A tyrosine lies in a surface loop of the target, an HNH domain-containing protein, with an arginine as its neighbor. Around it, loops and helices form a site with both hydrophobic and charged side chains. The binder is an antibody Fv with a heavy and a light chain. Every structure and binding effect described here is computed, and none has been measured.

Target sequence: MKSIIPGEDDKRCFICQKYGPEHVHHCLHGPYRWLADKYGLTVHLCVSCHMLLHDKGRYDRELEALAQEAFESKYSHEEFMQIFQKNWR

Starting design: VH: EVQLVQSGAEVKKPGDSLKISCKGSGYTNGFSLIGWVRQKPGKGLEWMGIIFLRTGEPRYSPSSLGQVSISVDKSISTAYLQWSSLKASDTAMYYCARVQISAADGVLDIYVDYWGQGTLVTVSS VL: QSVLTQPPSVSAAPGQKVTISCSGSNSNIGKNGVSWYQQLPETAPKLLIYENNKRPSGIPDRFSGSKSGTSATLGITGLQTGDEADYYCGTEEDGKGEIVFGTGTKVTVL

Predicted complex (target, then binder):
């Protein structure tokens, strides 16, 4: 629930660093969204970044890889593969 | 405060290998992008490539692809630029750059908000 | 492939205004924001302007930027001898994660 992504806080947009309204972005998409929510693989984005990442998919690969790295730092690679059964690194 | 401290000047000969470094502070666990910019003597700024500090996946300009290697050691917050075989035409000042993402007017784009002090590389016989 | 073109030099007396143009294309300036960099003699570049017209903290308001179509302009008012430097525009090439820089403009204070 609370994000485990290093450098994430609820005061600044994770992408552009601007202070502003908060949107929660799940770093893993589709069938993995609920797992991202469960394990805190989320970041806060401003309205502009949220819309543009959502609509254009830009930086998806980087955020997916960052989410896996954050999970594996707190848990393990073996646990990640067992739970997610996919590798984004 | 973001600081980028580069390794010292290098004097090399054609064919030598070289690895120069850019150690950062203040760009910790965020969405950190590090770029490399070349400036040949008396010339302008030329983009070489970019790397995502956390995962180490580089992207190169067309002129740099296959000519240099960009890498990171995330445990010490350091980016690298590396040649396997230097040429005299590699003589230049090399800057590392912290790349910031902008979200304005319906676009995501990038710009450099912090620059390293530069590493002068001289390649001569 | 795209080149951001700047005049090679501009000059003016102290206290006057100079402008520096930066000409690009639809694939760069036409799509993306423009940044401007100051390079004082024998120093690293420094960010002056980002997102077309925004100043980072510590940059005085006598530096200004604007963009129209595929061109951008840096304005410097109240010109000082410390402004004598090379100035570069920059922009992203069509979302590719690559910055294209301008050819550079030397500002001389007379």
């Amino acid at each position: 629930m609370k994000s485990i992504i290093p450098g994430e806080d609820d005061k600044r947009c994770f992408i552009c660093q601007k202070y502003g309204p908060e949107h929660v972005h799940h770093c893993l998409h589709g069938p993995y969204r609920w797992l991202a929510d469960k394990y805190g693989l989320t970041v806060h984005l401003c309205v502009s970044c949220h819309m543009l990442l959502h609509d254009k998919g830009r930086y998806d690969r980087e955020l997916e890889a960052l989410a896996q790295e954050a999970f594996e730092s707190k848990y393990s690679h073996e646990e990640f593969m067992q739970i997610f059964q996919k590798n984004w690194r | 405060e973001v600081q980028l401290v580069q390794s010292g000047a290098e004097v090399k000969k054609p064919g030598d290998s070289l690895k120069i470094s850019c150690k950062g502070s203040g760009y910790t666990n965020g969405f950190s992008l590090i770029g490399w910019v070349r400036q040949k003597p008396g010339k302008g700024l030329e983009w070489m490539g970019i790397i995502f500090l956390r995962t180490g996946e580089p992207r190169y300009s067309p002129s740099s692809l296959g000519q240099v290697s960009i890498s990171v050691d995330k445990s010490i917050s350091t980016a690298y630029l590396q040649w396997s075989s230097l040429k005299a035409s590699d003589t230049a000042m090399y800057y590392c750059a912290r790349v910031q993402i902008s979200a304005a007017d319906g676009v995501l784009d990038i710009y450099v908000d912090y620059w390293g002090q530069g590493t002068l590389v001289t390649v001569s016989s | 492939q795209s080149v951001l073109t700047q005049p090679p030099s501009v000059s003016a007396a102290p206290g006057q205004k100079v402008t520096i143009s930066c000409s690009g294309s639809n694939s760069n300036i036409g799509k993306n924001g423009v940044s401007w960099y100051q390079q004082l003699p024998e120093t690293a570049p420094k960010l002056l302007i980002y997102e077309n017209n925004k100043r980072p903290s510590g940059i005085p308001d006598r530096f200004s930027g604007s963009k129209s179509g595929t061109s951008a302009t840096l304005g410097i008012t109240g010109l000082q001898t410390g402004d004598e430097a090379d100035y570069y525009c920059g922009t992203e090439e069509d979302g590719k994660g690559e910055i294209v820089f301008g050819t550079g403009t030397k500002v001389t204070v007379l």

Residues are numbered sequentially along each chain, not by an antibody scheme. Binder residues are marked heavy or light, and each mutant is compared with the parent, the best design up to that point.

## Heavy 52 and 59

What happens when heavy Phe52Ile and Arg59Gln are made together? Predicted binding is reduced, and the parent stays.

In the parent, heavy Phe52 in CDR-H2 rests against the target's helical Glu62 and Leu66, while heavy Arg59 has no consistent partner. The mutant cannot be placed reliably on the target, so its contacts are unknown. A branched isoleucine may fit poorly where a flat ring lies, but neither change is tested alone.

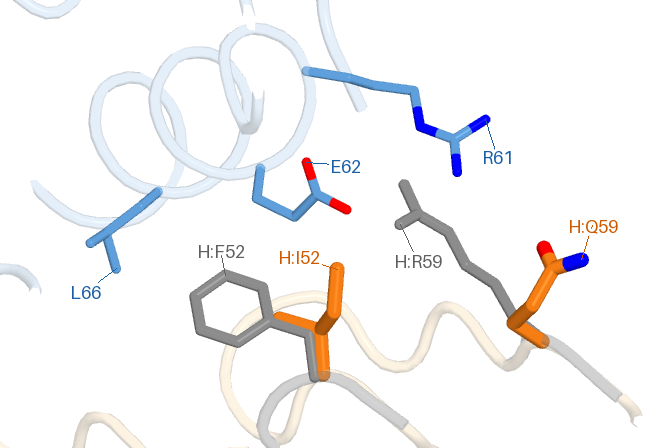
Heavy Phe52Ile and Arg59Gln, laid onto the parent's pose near target Arg61, Glu62 and Leu66, with old side chains gray, new ones orange and target residues blue. Dashes in these pictures mark polar contacts in a single prediction; the description keeps to bonds found in a majority of the models.

## Heavy 55 and 101

How does the design respond to heavy Thr55Ile with Ile101Val? Predicted binding is improved, and this mutant becomes the parent.

Heavy Thr55 in CDR-H2 lies against target Ala65, and isoleucine extends that contact to Leu66. In CDR-H3, the smaller heavy Val101 keeps the isoleucine's contacts with target Ile15 and Tyr59, though heavy Phe31 loses touch with target Leu63. Replacing a hydroxyl with hydrocarbon plausibly suits the nonpolar face of the helix, but the gain belongs to the pair.

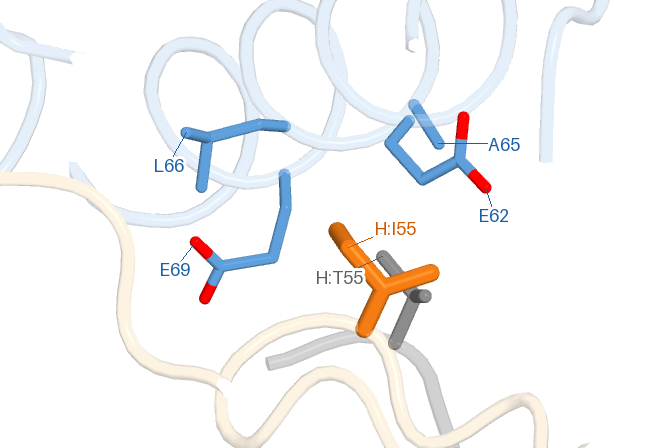
Heavy Thr55Ile beside target Glu62, Ala65, Leu66 and Glu69.

## Light 97

What does light Gly97Asp do? It improves predicted binding and is carried forward.

The glycine, in CDR-L3, only grazes target Arg58. Aspartate forms a salt bridge with that arginine and a hydrogen bond with target Tyr59. A short acidic side chain seems well matched to these neighbors, since it complements the charge of one and can accept a hydrogen bond from the other.

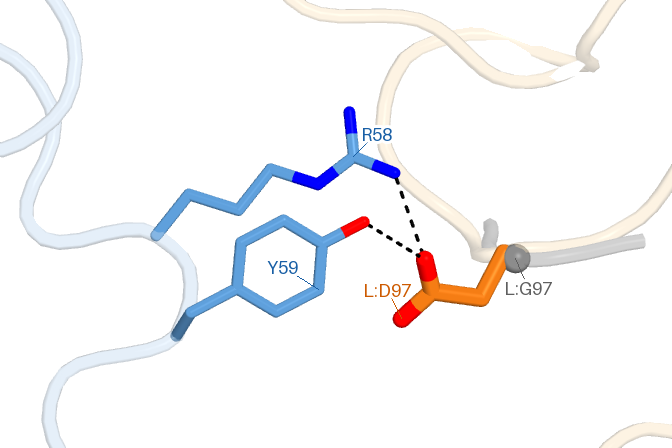
Light Gly97Asp with target Arg58 and Tyr59.

## Heavy 106

What comes of heavy Gly106Asp? Predicted binding is essentially unchanged, so the parent is kept.

Glycine and aspartate alike only brush target Leu52 from this CDR-H3 position, and nearby heavy Leu108 loses its contact with target Leu53. The new carboxylate finds no charged partner, which may be why it adds nothing.

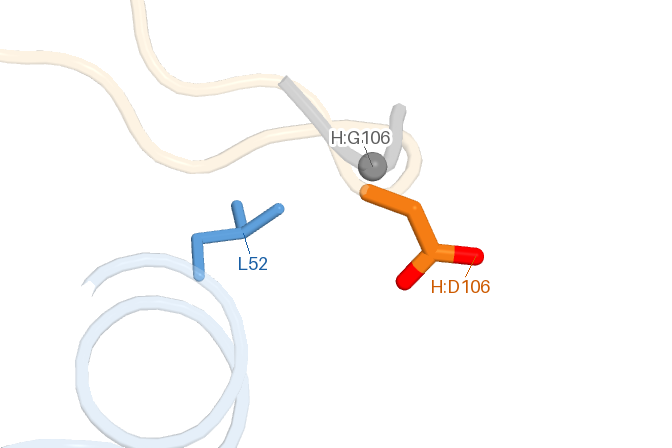
Heavy Gly106Asp near target Leu52.

## Heavy 31 and light 97

What follows from combining heavy Phe31Ala with light Asp97Ala? Predicted binding is sharply reduced, and the mutant is dropped.

Heavy Phe31 in CDR-H1 nestles among target Phe14, Ile15, Tyr59 and Leu63, and light Asp97 holds target Arg58 and Tyr59. Alanine offers neither the ring's hydrophobic surface nor the acid's charge, and no dependable pose emerges. The starting design docks without an acid at light 97, which casts suspicion on the missing ring, although the two effects are not separated.

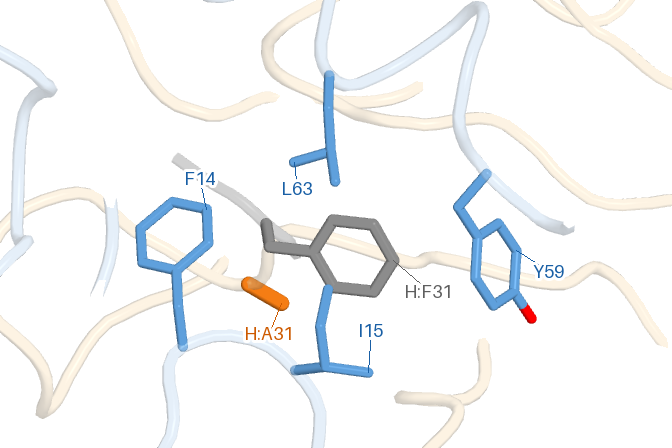
Heavy Phe31Ala, laid onto the parent's pose among target Phe14, Ile15, Tyr59 and Leu63.

## Heavy 107 and light 97

How do heavy Val107Leu and light Asp97Trp fare together? They greatly reduce predicted binding, and the parent stands.

Heavy Val107 in CDR-H3 has only a marginal contact with target Leu52. Tryptophan at light 97 removes the carboxylate that engages target Arg58 and Tyr59 and puts a bulky ring in its place. Crowding from either change is possible, but the mutant's placement is too uncertain to show it.

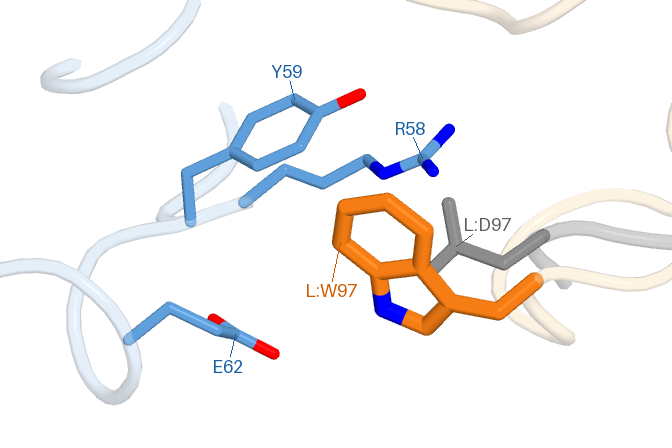
Light Asp97Trp near target Arg58, Tyr59 and Glu62.

## Heavy 52, 57 and 106

What is the effect of heavy Phe52Tyr, Glu57Ile and Gly106Asp? Predicted binding is reduced, and none of the changes is kept.

In this parent, heavy Phe52 contacts target Tyr59 and Glu62, whereas the tyrosine lies against Glu62 and Leu66. Heavy Ile57 gives up the glutamate's salt bridge to target Arg61, and heavy Asp106 again just skims target Leu52.

Heavy Ala103 gains a backbone hydrogen bond to target Lys18, but CDR-H1 loses contacts with target Pro6, Phe14 and Ile15. Since Gly106Asp is neutral alone, the CDR-H2 changes are the likelier cause, perhaps by unsettling the neighboring loop.

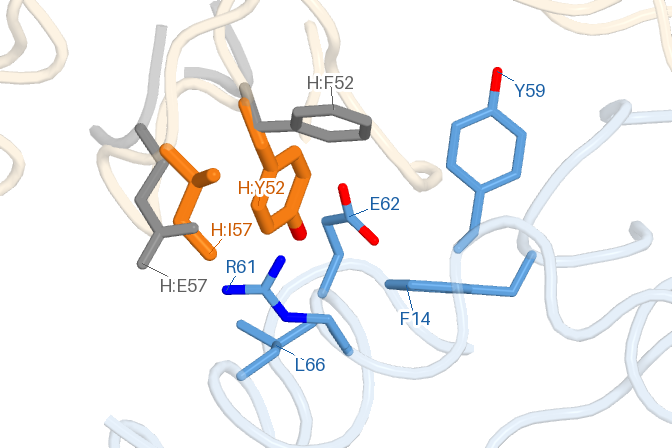
Heavy Phe52Tyr and Glu57Ile with target Phe14, Tyr59, Arg61, Glu62 and Leu66.

## Heavy 30, 31 and 54

Where do heavy Gly30Pro, Phe31Asn and Arg54Ser lead? Predicted binding is strongly reduced, leaving the parent in place.

Heavy Gly30 makes a backbone-to-backbone hydrogen bond with target Pro6. Proline, which has no amide hydrogen, loses that bond and leans on target Gly7. Heavy Asn31 bonds to the backbone of target Pro6 and still touches Phe14, but lacks the ring's contacts with Ile15, Tyr59 and Leu63.

Heavy Ser54 gives up the arginine's packing against target Pro6 and Leu66 and its salt bridge to Glu69. Contacts with target Ser48 and Ala65 disappear elsewhere. A polar residue in the hydrophobic cluster is a plausible cost, but any of the changes could contribute.

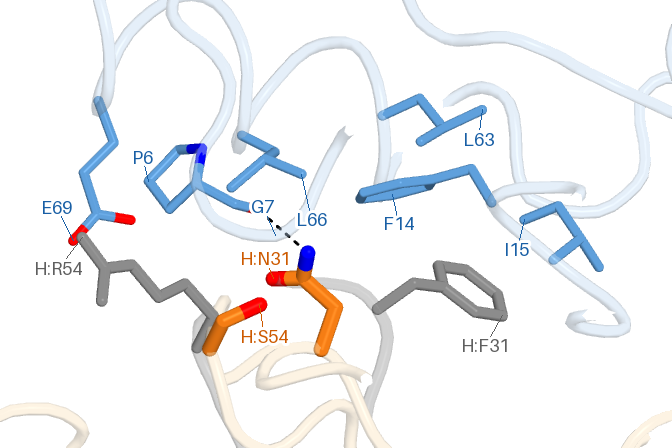
Heavy Phe31Asn and Arg54Ser with target Pro6, Gly7, Phe14, Ile15, Leu63, Leu66 and Glu69.

## Light 51 and 95

What happens with light Glu51Gln and Gly95Ile? The pair reduces predicted binding and is set aside.

Light Glu51 in CDR-L2 forms a salt bridge with target Lys18, and light Gly95 in CDR-L3 grazes target Arg58. Neither replacement keeps a consistent contact, and the antibody shifts on the target. Heavy Ser32 and Leu33 find new partners, while heavy Asn29, Gly30 and Phe31 lose contacts with target Pro6 and Phe14. The lost charge pair may help to set the orientation, though the added bulk at light 95 could also be responsible.

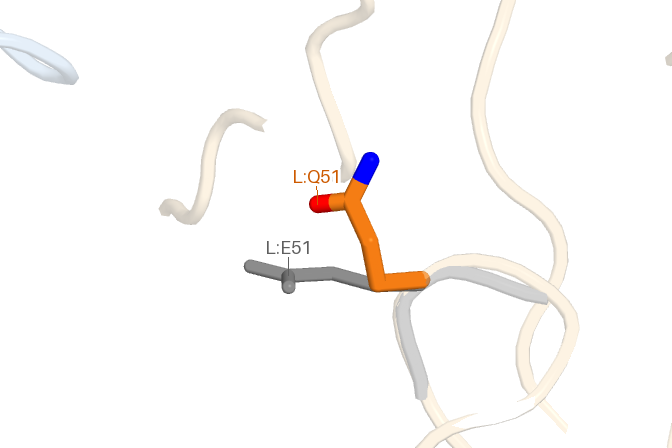
Light Glu51Gln, with the parent laid onto the new pose and no target residue close enough to be drawn.

## Heavy 57

What does heavy Glu57Ala do by itself? It leaves predicted binding about the same, and the parent is retained.

The salt bridge to target Arg61 disappears, and alanine makes no lasting contact in its place. That charge pair appears dispensable, perhaps because water solvates both partners well. Its loss alone therefore seems unlikely to explain the earlier mutant containing heavy Glu57Ile.

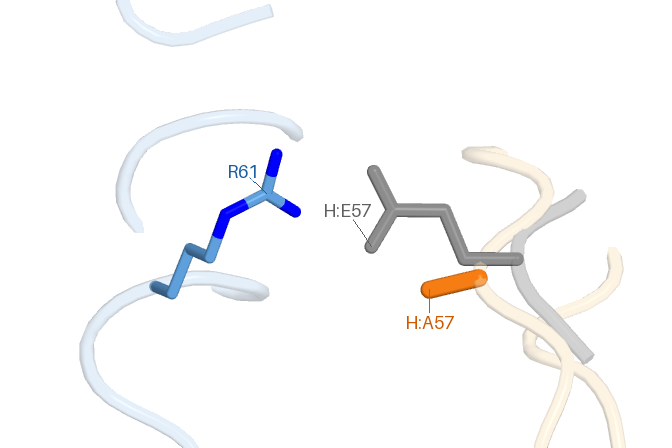
Heavy Glu57Ala near target Arg61.

## Heavy 54 and light 95

How does heavy Arg54His behave alongside light Gly95Glu? Predicted binding is effectively unchanged, and neither change is adopted.

Histidine keeps the contact with target Leu66 but loses Pro6 and the salt bridge to Glu69. Light Glu95 trades the glycine's faint contact with target Arg58 for a salt bridge to Lys56, although light Lys31 now sits near that same positive charge. Heavy Thr28 picks up target Arg12 and Gln17, and heavy Ile55 loses target Leu66. These gains and losses may cancel, or each may simply be small.

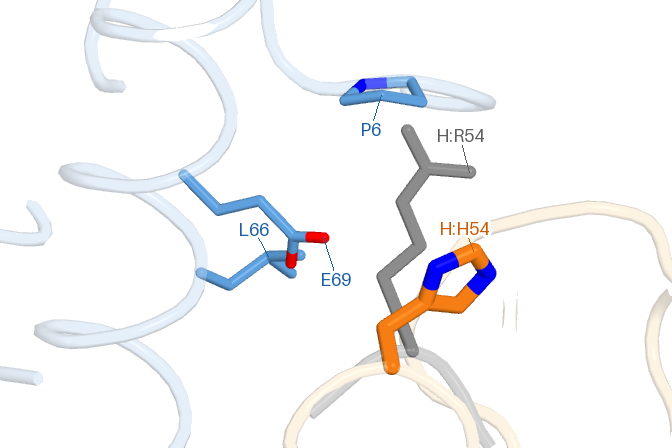
Heavy Arg54His with target Pro6, Leu66 and Glu69.

## Heavy 54

What is the result of heavy Arg54Ala alone? Predicted binding holds about level, so the parent remains.

Alanine still touches target Leu66, without the arginine's contact with Pro6 or salt bridge to Glu69. Heavy Thr28 again bonds to target Gln17, and heavy Ile55 again loses target Leu66. The arginine seems optional, which suggests that the large drop in the mutant containing Arg54Ser owes more to heavy 30 and 31.

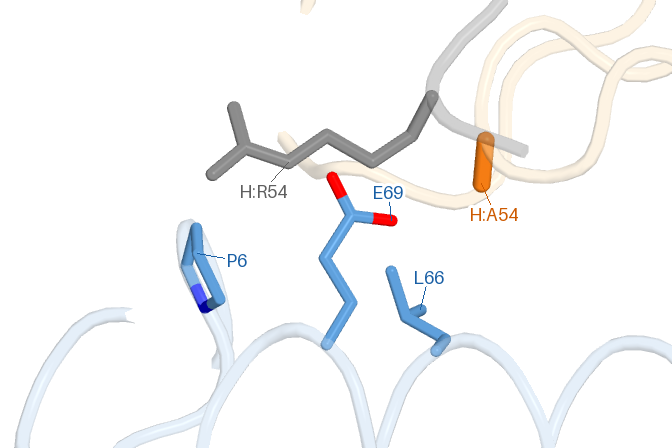
Heavy Arg54Ala with target Pro6, Leu66 and Glu69.

## Heavy 30, 32 and 106

What do heavy Gly30Trp, Ser32Glu and Gly106Asp do together? Predicted binding is improved, and all three changes pass into the new parent.

Heavy Trp30 preserves the backbone hydrogen bond with target Pro6 and spreads its ring across Pro6, Leu66, Glu69 and Ala70. Heavy Glu32 just reaches target Gln17, where the serine has no regular contact, and heavy Asp106 brushes target Met51 instead of Leu52. Heavy Leu33 gains target Tyr59, while heavy Leu108 loses target Leu53.

The tryptophan is the likeliest contributor, because it covers nonpolar surface between a target loop and helix that glycine cannot reach. This mutant does not isolate it, however.

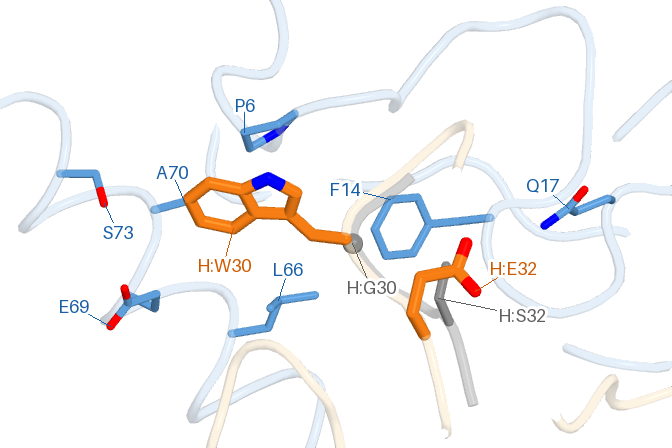
Heavy Gly30Trp and Ser32Glu with target Pro6, Phe14, Gln17, Leu66, Glu69, Ala70 and Ser73.

## Heavy 103

How does heavy Ala103Val fare? Predicted binding is much as before, and the alanine stays.

In CDR-H3, heavy Ala103 touches target Ser48 and makes backbone hydrogen bonds with Lys18 and Ser48. Valine adds contact with target Leu52 but loses the bond to Ser48, and heavy Leu33 slips off target Tyr59. The extra hydrophobic contact seems only to offset these losses.

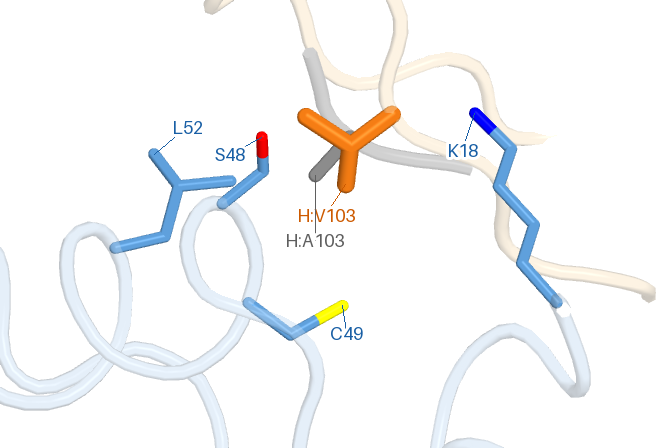
Heavy Ala103Val with target Lys18, Ser48, Cys49 and Leu52.

## Heavy 30 and 103, light 32

What follows from heavy Trp30Gly, heavy Ala103Val and light Asn32Ser? Together they reduce predicted binding, and the parent is kept.

Heavy Gly30 retains the backbone bond with target Pro6, but all of the ring's packing is gone. Heavy Val103 touches target Ser48 and Leu52 without the alanine's backbone bonds, and light 32 in CDR-L1 has no stable contact either way. Heavy Phe31, Phe52 and Ile55 also lose target Leu63, Tyr59 and Glu62, respectively. With Ala103Val neutral alone and light 32 making no contact, the missing tryptophan is the most probable explanation.

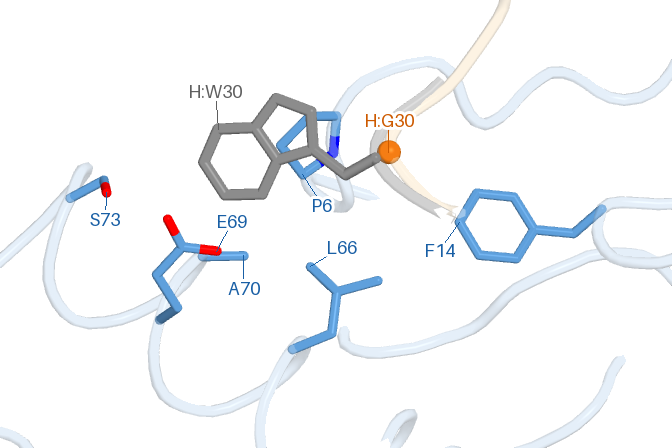
Heavy Trp30Gly with target Pro6, Phe14, Leu66, Glu69, Ala70 and Ser73.

## The resulting design

The best design overall carries heavy Gly30Trp, Ser32Glu, Thr55Ile, Ile101Val and Gly106Asp, together with light Gly97Asp. Its predicted binding is greatly improved over the start, and its interface is modelled with confidence.

Final design: VH: EVQLVQSGAEVKKPGDSLKISCKGSGYTNWFELIGWVRQKPGKGLEWMGIIFLRIGEPRYSPSSLGQVSISVDKSISTAYLQWSSLKASDTAMYYCARVQVSAADDVLDIYVDYWGQGTLVTVSS VL: QSVLTQPPSVSAAPGQKVTISCSGSNSNIGKNGVSWYQQLPETAPKLLIYENNKRPSGIPDRFSGSKSGTSATLGITGLQTGDEADYYCGTEEDGKDEIVFGTGTKVTVL

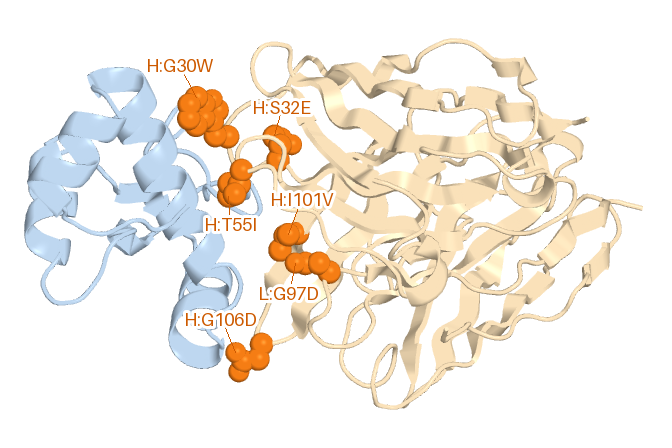
The whole final complex, with the target pale blue, the binder pale orange and the side chains that differ from the start as orange spheres.

## What the target wants

The predictions favor a hydrophobic center built around target Tyr59. Heavy Phe31 fits among target Phe14, Ile15, Tyr59 and Leu63, supported by heavy Phe52 and Val101, with heavy Ile55 against the helix. At heavy 30, they favor a large aromatic side chain spanning target Pro6, Leu66 and Ala70, with the backbone bond to Pro6 intact.

The clearest single gain comes from a short acid at light 97, which engages both target Arg58 and Tyr59. Other salt bridges appear to matter less, since heavy Arg54 and Glu57 can each become alanine with little predicted effect. Heavy 103 and 106 also tolerate the changes tried.

Mutants that fare poorly suggest avoiding small or polar residues at heavy 31, proline at heavy 30, replacement of heavy Phe52, and alanine or tryptophan at light 97. The same goes for neutralizing light Glu51 while adding bulk at light 95. Each of these cautions comes from combined changes, so the blame on any one position remains an inference.